Q: How does a small helical binder grip a site where aromatic and aliphatic side chains lie beside glycine-rich loops, which offer little more than backbone? The target is a DUF2787 domain-containing protein from Vibrionales, and the binder has 66 residues.

Target: MSINTPVKTLFSKCSLPISVKLQTALLKHINTQSNQSGNHFTLNFRDTTYSAEAGGYHPVEIALQKDSAERWSIIYITDFAYMGNYYPELERSVDFDIGNNMAFFTGVGWQAIDAYGVNDFYKIWESNFLSYLDMESYDQIEVSS

Starting design: MPIPFLNDLISIAMNLDLIKKLIDHYGGEETEELKKSYDELEERYDRIAEAAKRLLRRQIEEAARQ

Folding the sequences together gives this model.
Amino acid sequence: MSINTPVKTLFSKCSLPISVKLQTALLKHINTQSNQSGNHFTLNFRDTTYSAEAGGYHPVEIALQKDSAERWSIIYITDFAYMGNYYPELERSVDFDIGNNMAFFTGVGWQAIDAYGVNDFYKIWESNFLSYLDMESYDQIEVSS
Amino acid sequence: MPIPFLNDLISIAMNLDLIKKLIDHYGGEETEELKKSYDELEERYDRIAEAAKRLLRRQIEEAARQ
């Protein structure tokens, strides 16, 4: 057995083209906060300067679950944005609800996760998210269980 | 000097692109709600772009006074 098990083999297969880079980043944050026990983890990525008036980086929430075989699954990836012109509220903007095989997009609504355009949108969304993570655009990253 | 609203504009542009692709892919009258959504989101994009221009101009003017 190799001491460097590939991260991809630690994750269950899913219909979205989730990159090894994302998988690695998620496990890094969970392991850094290893005093949290359990098999369900929620990661919240925040730009605390984000506001409707100044803009910024959207909050992102990613939920993961580990099964009895020690295999990880991403349950959902949700991106939030301030919506509305007069009294903006933070609302779901994009939601990859992998657990229910659905995806949500502002202006479109809910679609099957394998519907036309969803995989291509996800690739771009993930690439942007990982770039923002590399730039340290999120000044608060919280793991909870 | 950060570009105001950059991520916000990128996010809306991605949604506009998806909606346009769906309109082109399905076509016909069943896309009328998508066309309405496209127009509304495009108006929002334009408003945010104008706000970004105003903030950027202010930032440049303030930097020039130092």
């Amino acid at each position: 057995m190799s001491i460097n098990t590939p991260v991809k083999t630690l994750f269950s297969k899913c219909s979205l083209p989730i990159s090894v880079k994302l998988q690695t980043a998620l496990l890094k944050h969970i392991n850094t906060q290893s005093n949290q026990s359990g098999n369900h983890f929620t990661l919240n990525f925040r730009d605390t300067t984000y506001s409707a008036e100044a803009g910024g980086y959207h909050p992102v929430e990613i939920a993961l679950q580990k099964d009895s075989a020690e295999r990880w699954s991403i349950i959902y990836i949700t991106d939030f944005a301030y919506m509305g012109n007069y009294y903006p509220e933070l609302e779901r903007s994009v939601d990859f609800d992998i657990g229910n095989n659905m995806a949500f997009f502002t202006g479109v609504g809910w679609q099957a996760i394998d519907a036309y355009g969803v995989n291509d949108f996800y690739k771009i969304w993930e690439s942007n998210f990982l770039s923002y993570l590399d730039m340290e655009s999120y000044d608060q990253i919280e793991v909870s269980s | 000097m950060p570009i105001p609203f950059l991520n916000d504009l990128i996010s809306i542009a991605m949604n506009l692109d998806l909606i346009k692709k769906l309109i082109d892919h399905y076509g016909g009258e069943e896309t009328e709600e998508l066309k309405k959504s496209y127009d509304e989101l495009e108006e929002r994009y334009d408003r945010i772009a104008e706000a970004a221009k105003r903030l950027l101009r202010r930032q440049i003017e303030e930097a020039a006074r130092q």

A: It has to cover the nonpolar surface while supplying hydrogen-bond partners for the backbone. All structures and effects here come from computation, not experiment. The binder's first helix lies against the target's Phe105, Val108 and Phe121, and its second helix adds contacts alongside.

Q: The binder's Asn7, in the first helix, hydrogen-bonds to the target's Gly56 backbone and Tyr132, and rests against Tyr57. What does N7H do?

A: Predicted binding is sharply reduced, and no reliable binding arrangement emerges. An imidazole may not reproduce the amide's hydrogen bonds with the rest of the binder as it stands.

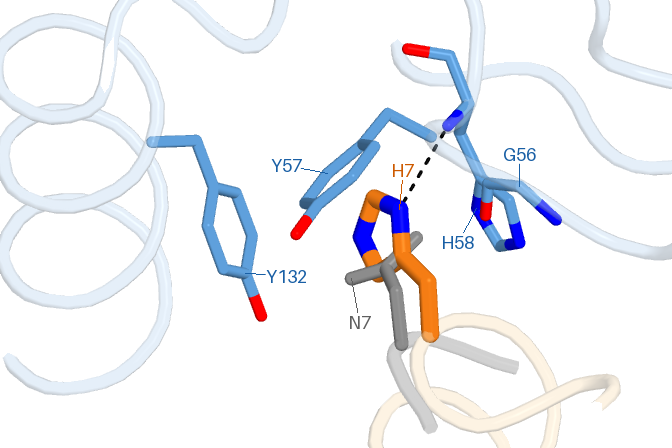
N7H near the target's Gly56, Tyr57, His58 and Tyr132, with the old side chain gray, the new one orange and target residues blue. Here and below, any dashes link polar atoms that lie close in one sampled model; a bond that most other predictions lack is treated as absent in the text.

Q: What about F5L with L34K? Phe5, in the binder's opening loop, covers the target's Glu53, Ala54 and Gly55, while Leu34, in the second helix, touches Val108.

A: The pair is expected to hurt badly, leaving the binder's placement uncertain. Losing a flat ring or putting a charge beside valine could each be responsible.

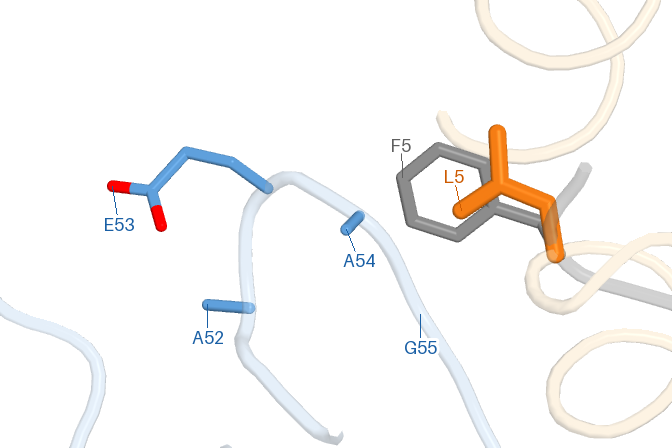
F5L beside target residues Ala52 to Gly55.

Q: And N7K, replacing the amide that bonds to the target's Gly56 and Tyr132?

A: It is predicted to destabilize the complex severely, again with no trustworthy arrangement. Lysine is long and cannot accept hydrogen bonds, so it is probably a poor stand-in for asparagine.

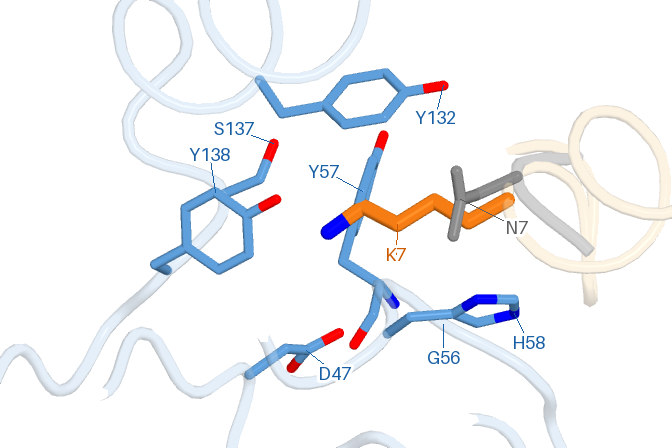
L﻿ysine from N7K overlaid on the earlier pose, near the target's Gly56, Tyr57, His58 and Tyr132.

Q: The binder's Leu18, in the first helix, sits among the target's Phe105, Val108, Gly117 and Phe121. How does L18F fare?

A: It is expected to enhance affinity, and this variant becomes the current lead. Phe18 keeps the same neighbors, although the binder's Asn15 loses touch with Phe121. The ring plausibly fills this aromatic-lined patch more fully.

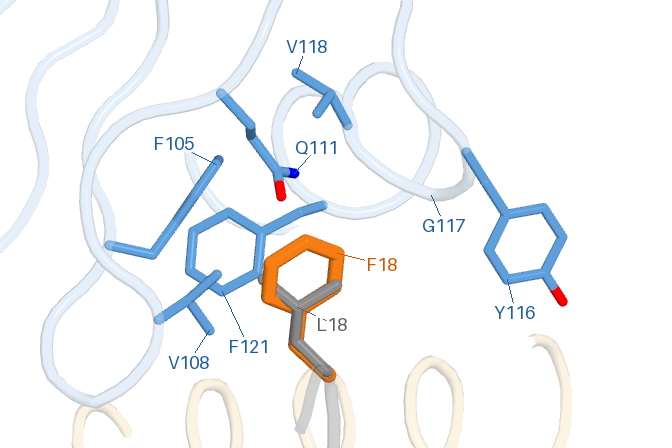
L18F among the target's Phe105, Val108, Gly117 and Phe121.

Q: What happens when that phenylalanine, with those same neighbors, changes through F18W?

A: Predicted binding is greatly reduced. Tryptophan still meets the target's Phe105, Gly117 and Phe121 but loses Val108, suggesting that the indole is too bulky to sit the same way.

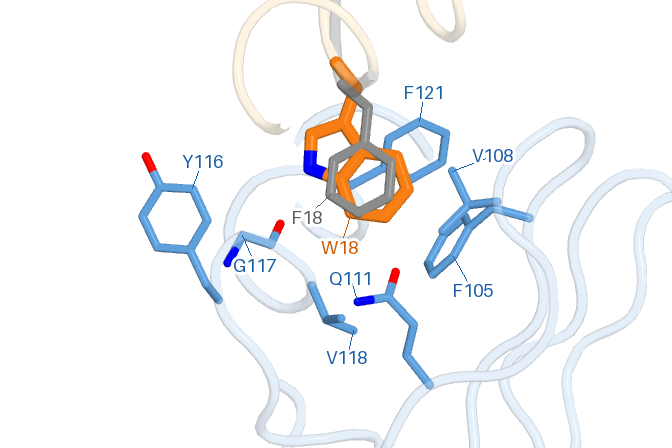
F18W with the target's Phe105, Val108, Gly117 and Phe121.

Q: In the binder's second helix, Arg44 hydrogen-bonds to the backbone of the target's Tyr82. What does R44V do?

A: It is expected to reduce affinity substantially. The binder docks differently, and Val44 makes no consistent contact. Valine has neither arginine's reach nor its hydrogen-bond donors, so an anchor may have been lost.

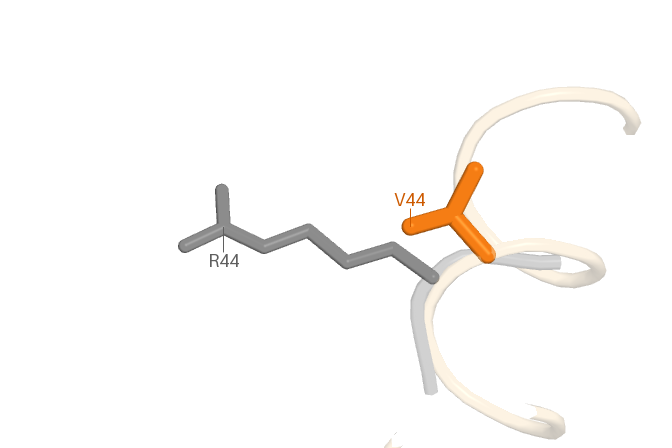
R44V in an overlay of the two binders, with no target residue near enough to draw.

Q: How about D8T with R44Q? The binder's Asp8, in the first helix, touches the target's Gly55 and bonds to the Gly56 backbone, while Arg44 bonds to Tyr82.

A: Together they are predicted to destabilize the complex strongly. The binder shifts, and neither new residue keeps a lasting contact. Glutamine may be too short to replace arginine, but the threonine could also be to blame.

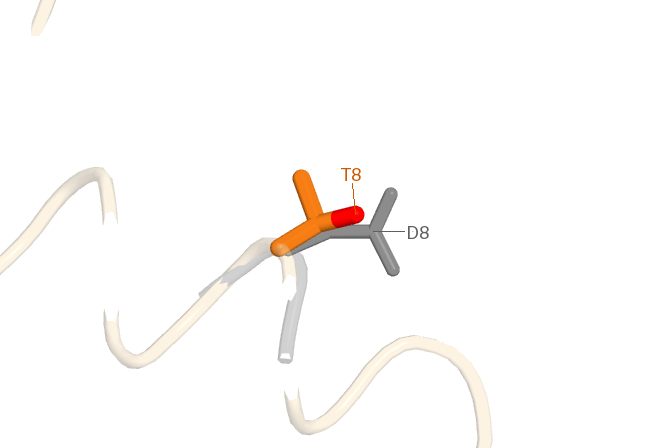
D8T in an overlay of the two binders, with no target residue near enough to draw.

Q: In the current lead, Leu22 of the first helix touches the target's Val108 and Tyr116. What follows from L22I?

A: The mutation is expected to hurt considerably. Ile22 retains Val108 but loses Tyr116. Isoleucine branches closer to the backbone, which probably shortens its reach and suits the helix less well.

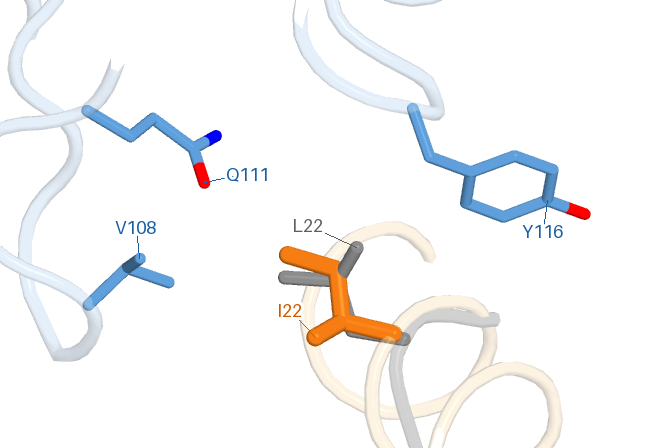
L22I near the target's Val108, Gln111 and Tyr116.

Q: Further along that helix, the binder's His25 leans on the target's Tyr116. What about H25W?

A: Predicted binding falls steeply. Trp25 meets the target's Met135 instead. The binder also loses the bonds from Asn7 to Tyr132 and Arg44 to Tyr82, and the contact between Ile19 and Val108. The large ring seems to disturb the whole fit.

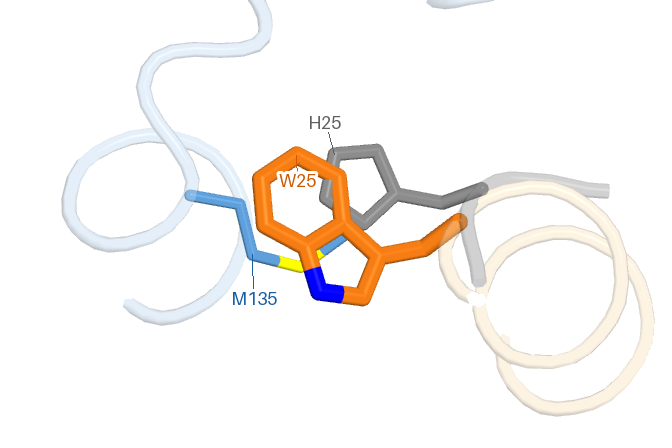
H25W in an overlay of the two binders, with the target's Met135.

Q: And F18T with H25N? The binder's Phe18 occupies the patch around the target's Phe105 and Phe121, and His25 touches Tyr116.

A: This variant is expected to reduce affinity drastically and has no dependable placement. A small, polar threonine would probably leave the patch poorly covered, though the two mutations are not separated here.

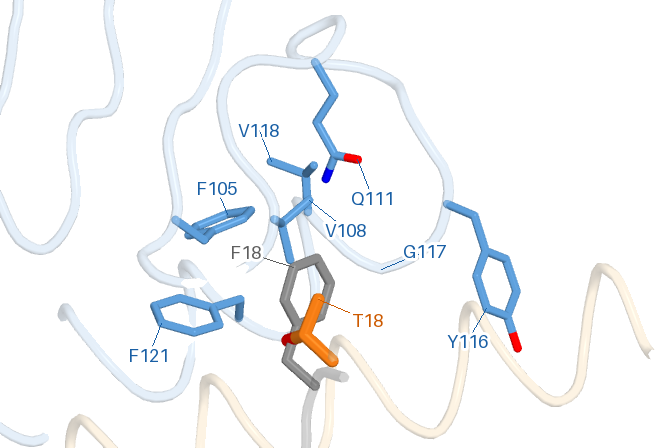
F18T near the target's Phe105, Val108, Gly117 and Phe121.

Q: What about F5H with N7H? The binder's Phe5 covers the target's Glu53 to Gly55, and Asn7 bonds to Gly56 and Tyr132.

A: Predicted binding is improved, so both histidines join Phe18 in the current lead. His5 bonds to the target's Glu53 backbone, makes a backbone-to-backbone hydrogen bond with Ala54, and rests on Ala54 and Gly55. His7 nestles against Gly56, Tyr57, His58 and Tyr132, bonding to Tyr132 and the His58 backbone. The binder's Asp8 gives up Gly55 and Gly56 for a hydrogen bond to His58.

N7H alone was strongly unfavorable in the starting design, so its effect appears to depend on context. The histidines may form a new network together, but F5H is never seen alone, and Phe18 is now present too.

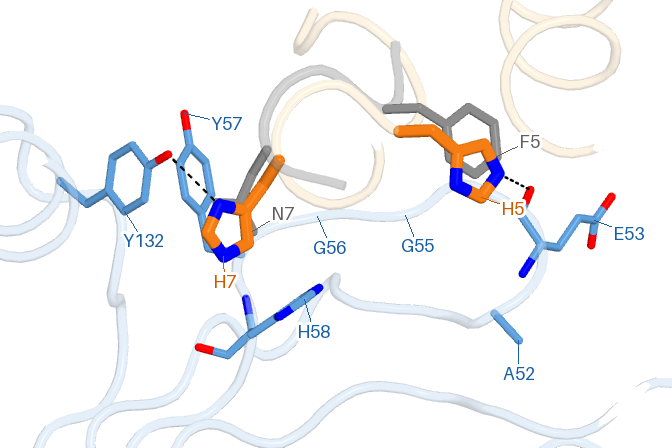
F5H and N7H with the target's Glu53, Gly55, Gly56, Tyr57, His58 and Tyr132.

Q: The binder's Asn15, in the first helix, bonds to the target's Thr106 backbone, and His25 touches Tyr116. What do N15I and H25K do?

A: Predicted binding is essentially unchanged, and the current lead stays. Ile15 contacts the target's Val94, Thr106 and Phe121, Lys25 keeps Tyr116, and the binder's Arg44 gains Met83. Added nonpolar contact may offset the lost hydrogen bond.

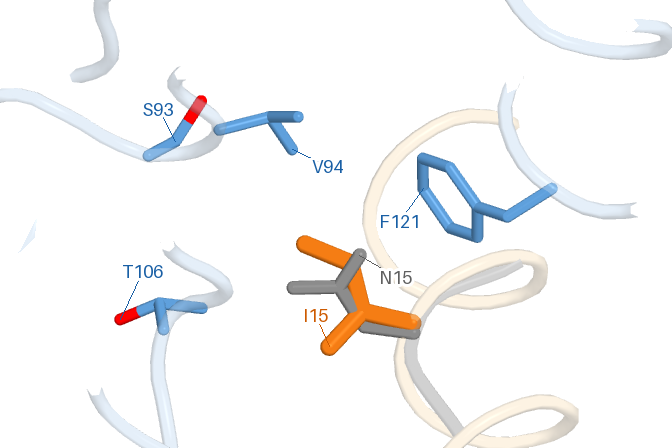
N15I near the target's Ser93, Val94, Thr106 and Phe121.

Q: And N15K with H25N, replacing the same partners of the target's Thr106 and Tyr116?

A: These are expected to make little difference. Lys15 bonds to the target's Ser93 and lies along Thr106 and Phe121, apparently trading one interaction for others. Asn25 still touches Tyr116, which points to threonine as the likelier problem in the earlier F18T and H25N variant.

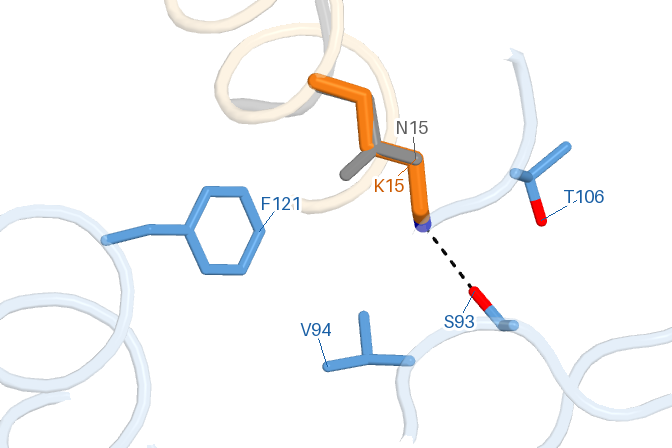
N15K near the target's Ser93, Val94, Thr106 and Phe121.

Q: What does N15I do by itself, in place of the amide bonded to the target's Thr106?

A: Predicted affinity stays about level. Ile15 touches Thr106 and Phe121, so the hydrogen bond seems replaceable by packing. The result also suggests that H25K was roughly neutral.

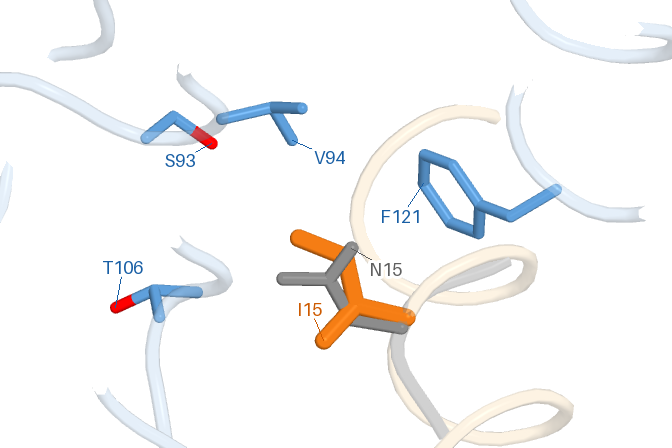
N15I with the target's Ser93, Val94, Thr106 and Phe121.

Q: How about N15H with F18L? The binder's Asn15 bonds to the target's Thr106, and Phe18 contacts Phe105, Val108, Gly117 and Phe121.

A: Predicted binding is about the same, so neither is kept. Leu18 loses Val108, while His15 bonds to the Ser93 backbone and touches Phe105, Thr106 and Phe121. The histidine may compensate for the smaller leucine, or phenylalanine may matter less in this background.

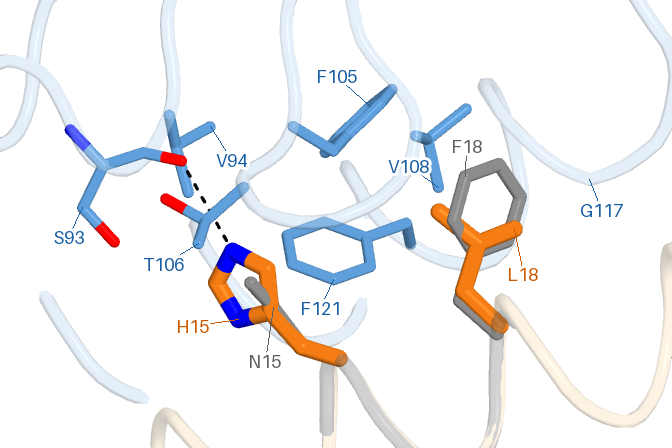
N15H and F18L with the target's Ser93, Phe105, Thr106, Val108 and Phe121.

Q: Arg47, in the binder's second helix, only grazes the target's Asn85 in the current lead. What about R47L?

A: It is expected neither to help nor to hurt appreciably. Leucine also just brushes Asn85, so this position probably contributes little.

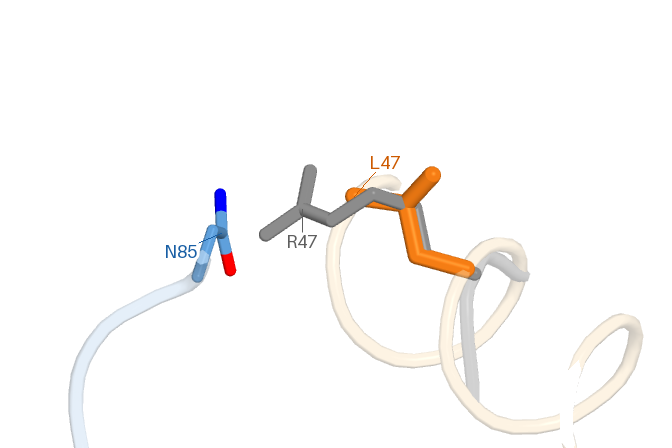
R47L beside the target's Asn85.

Q: Pro4, in the binder's opening loop, makes only glancing contact with the target's Ala54. What does P4I do?

A: It is expected to reduce affinity. Ile4 is just as marginal, but the binder's His5 loses its bond to Glu53, and Asn15 its bond to Thr106. Proline's rigidity may hold the loop in position.

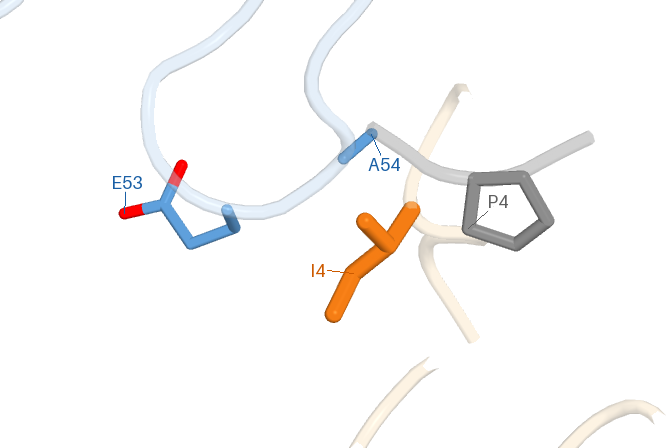
P4I beside the target's Glu53 and Ala54.

Q: Which design comes out best overall?

A: The one carrying F5H, N7H and L18F. Its predicted binding is greatly improved over the start, and its interface is modelled with confidence.

Final design: MPIPHLHDLISIAMNLDFIKKLIDHYGGEETEELKKSYDELEERYDRIAEAAKRLLRRQIEEAARQ

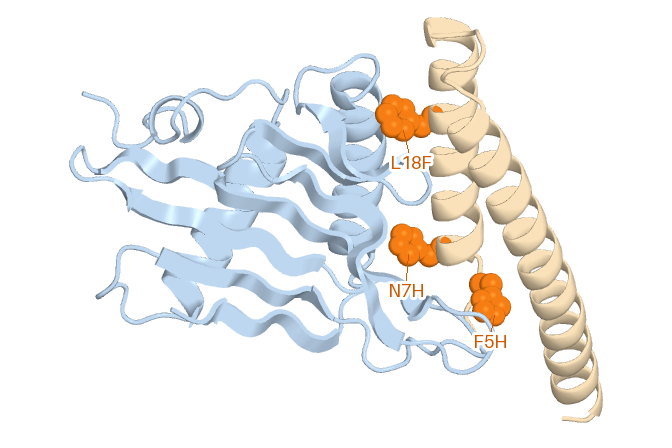
The final complex, with the target pale blue, the binder pale orange and side chains that differ from the start as orange spheres.

Q: What does this target want from a binder?

A: The predictions favor a closely fitted nonpolar center. Phenylalanine at binder position 18 suits the target's Phe105, Val108 and Phe121; leucine is workable, whereas tryptophan and probably threonine are best avoided. Position 22 prefers leucine to isoleucine. The binder's Met14, Ile19 and Leu34 extend this surface, though their individual contributions are unknown.

Around that center, the predictions favor polar groups that reach target backbone: histidines at binder positions 5 and 7 together, along the Glu53 to His58 stretch, and arginine at 44, toward Tyr82. Proline at 4 and aspartate at 8 appear worth keeping, while lysine at 7 and valine at 44 look costly. Positions 15, 25 and 47 are more forgiving, although bulky tryptophan at 25 is strongly disfavored.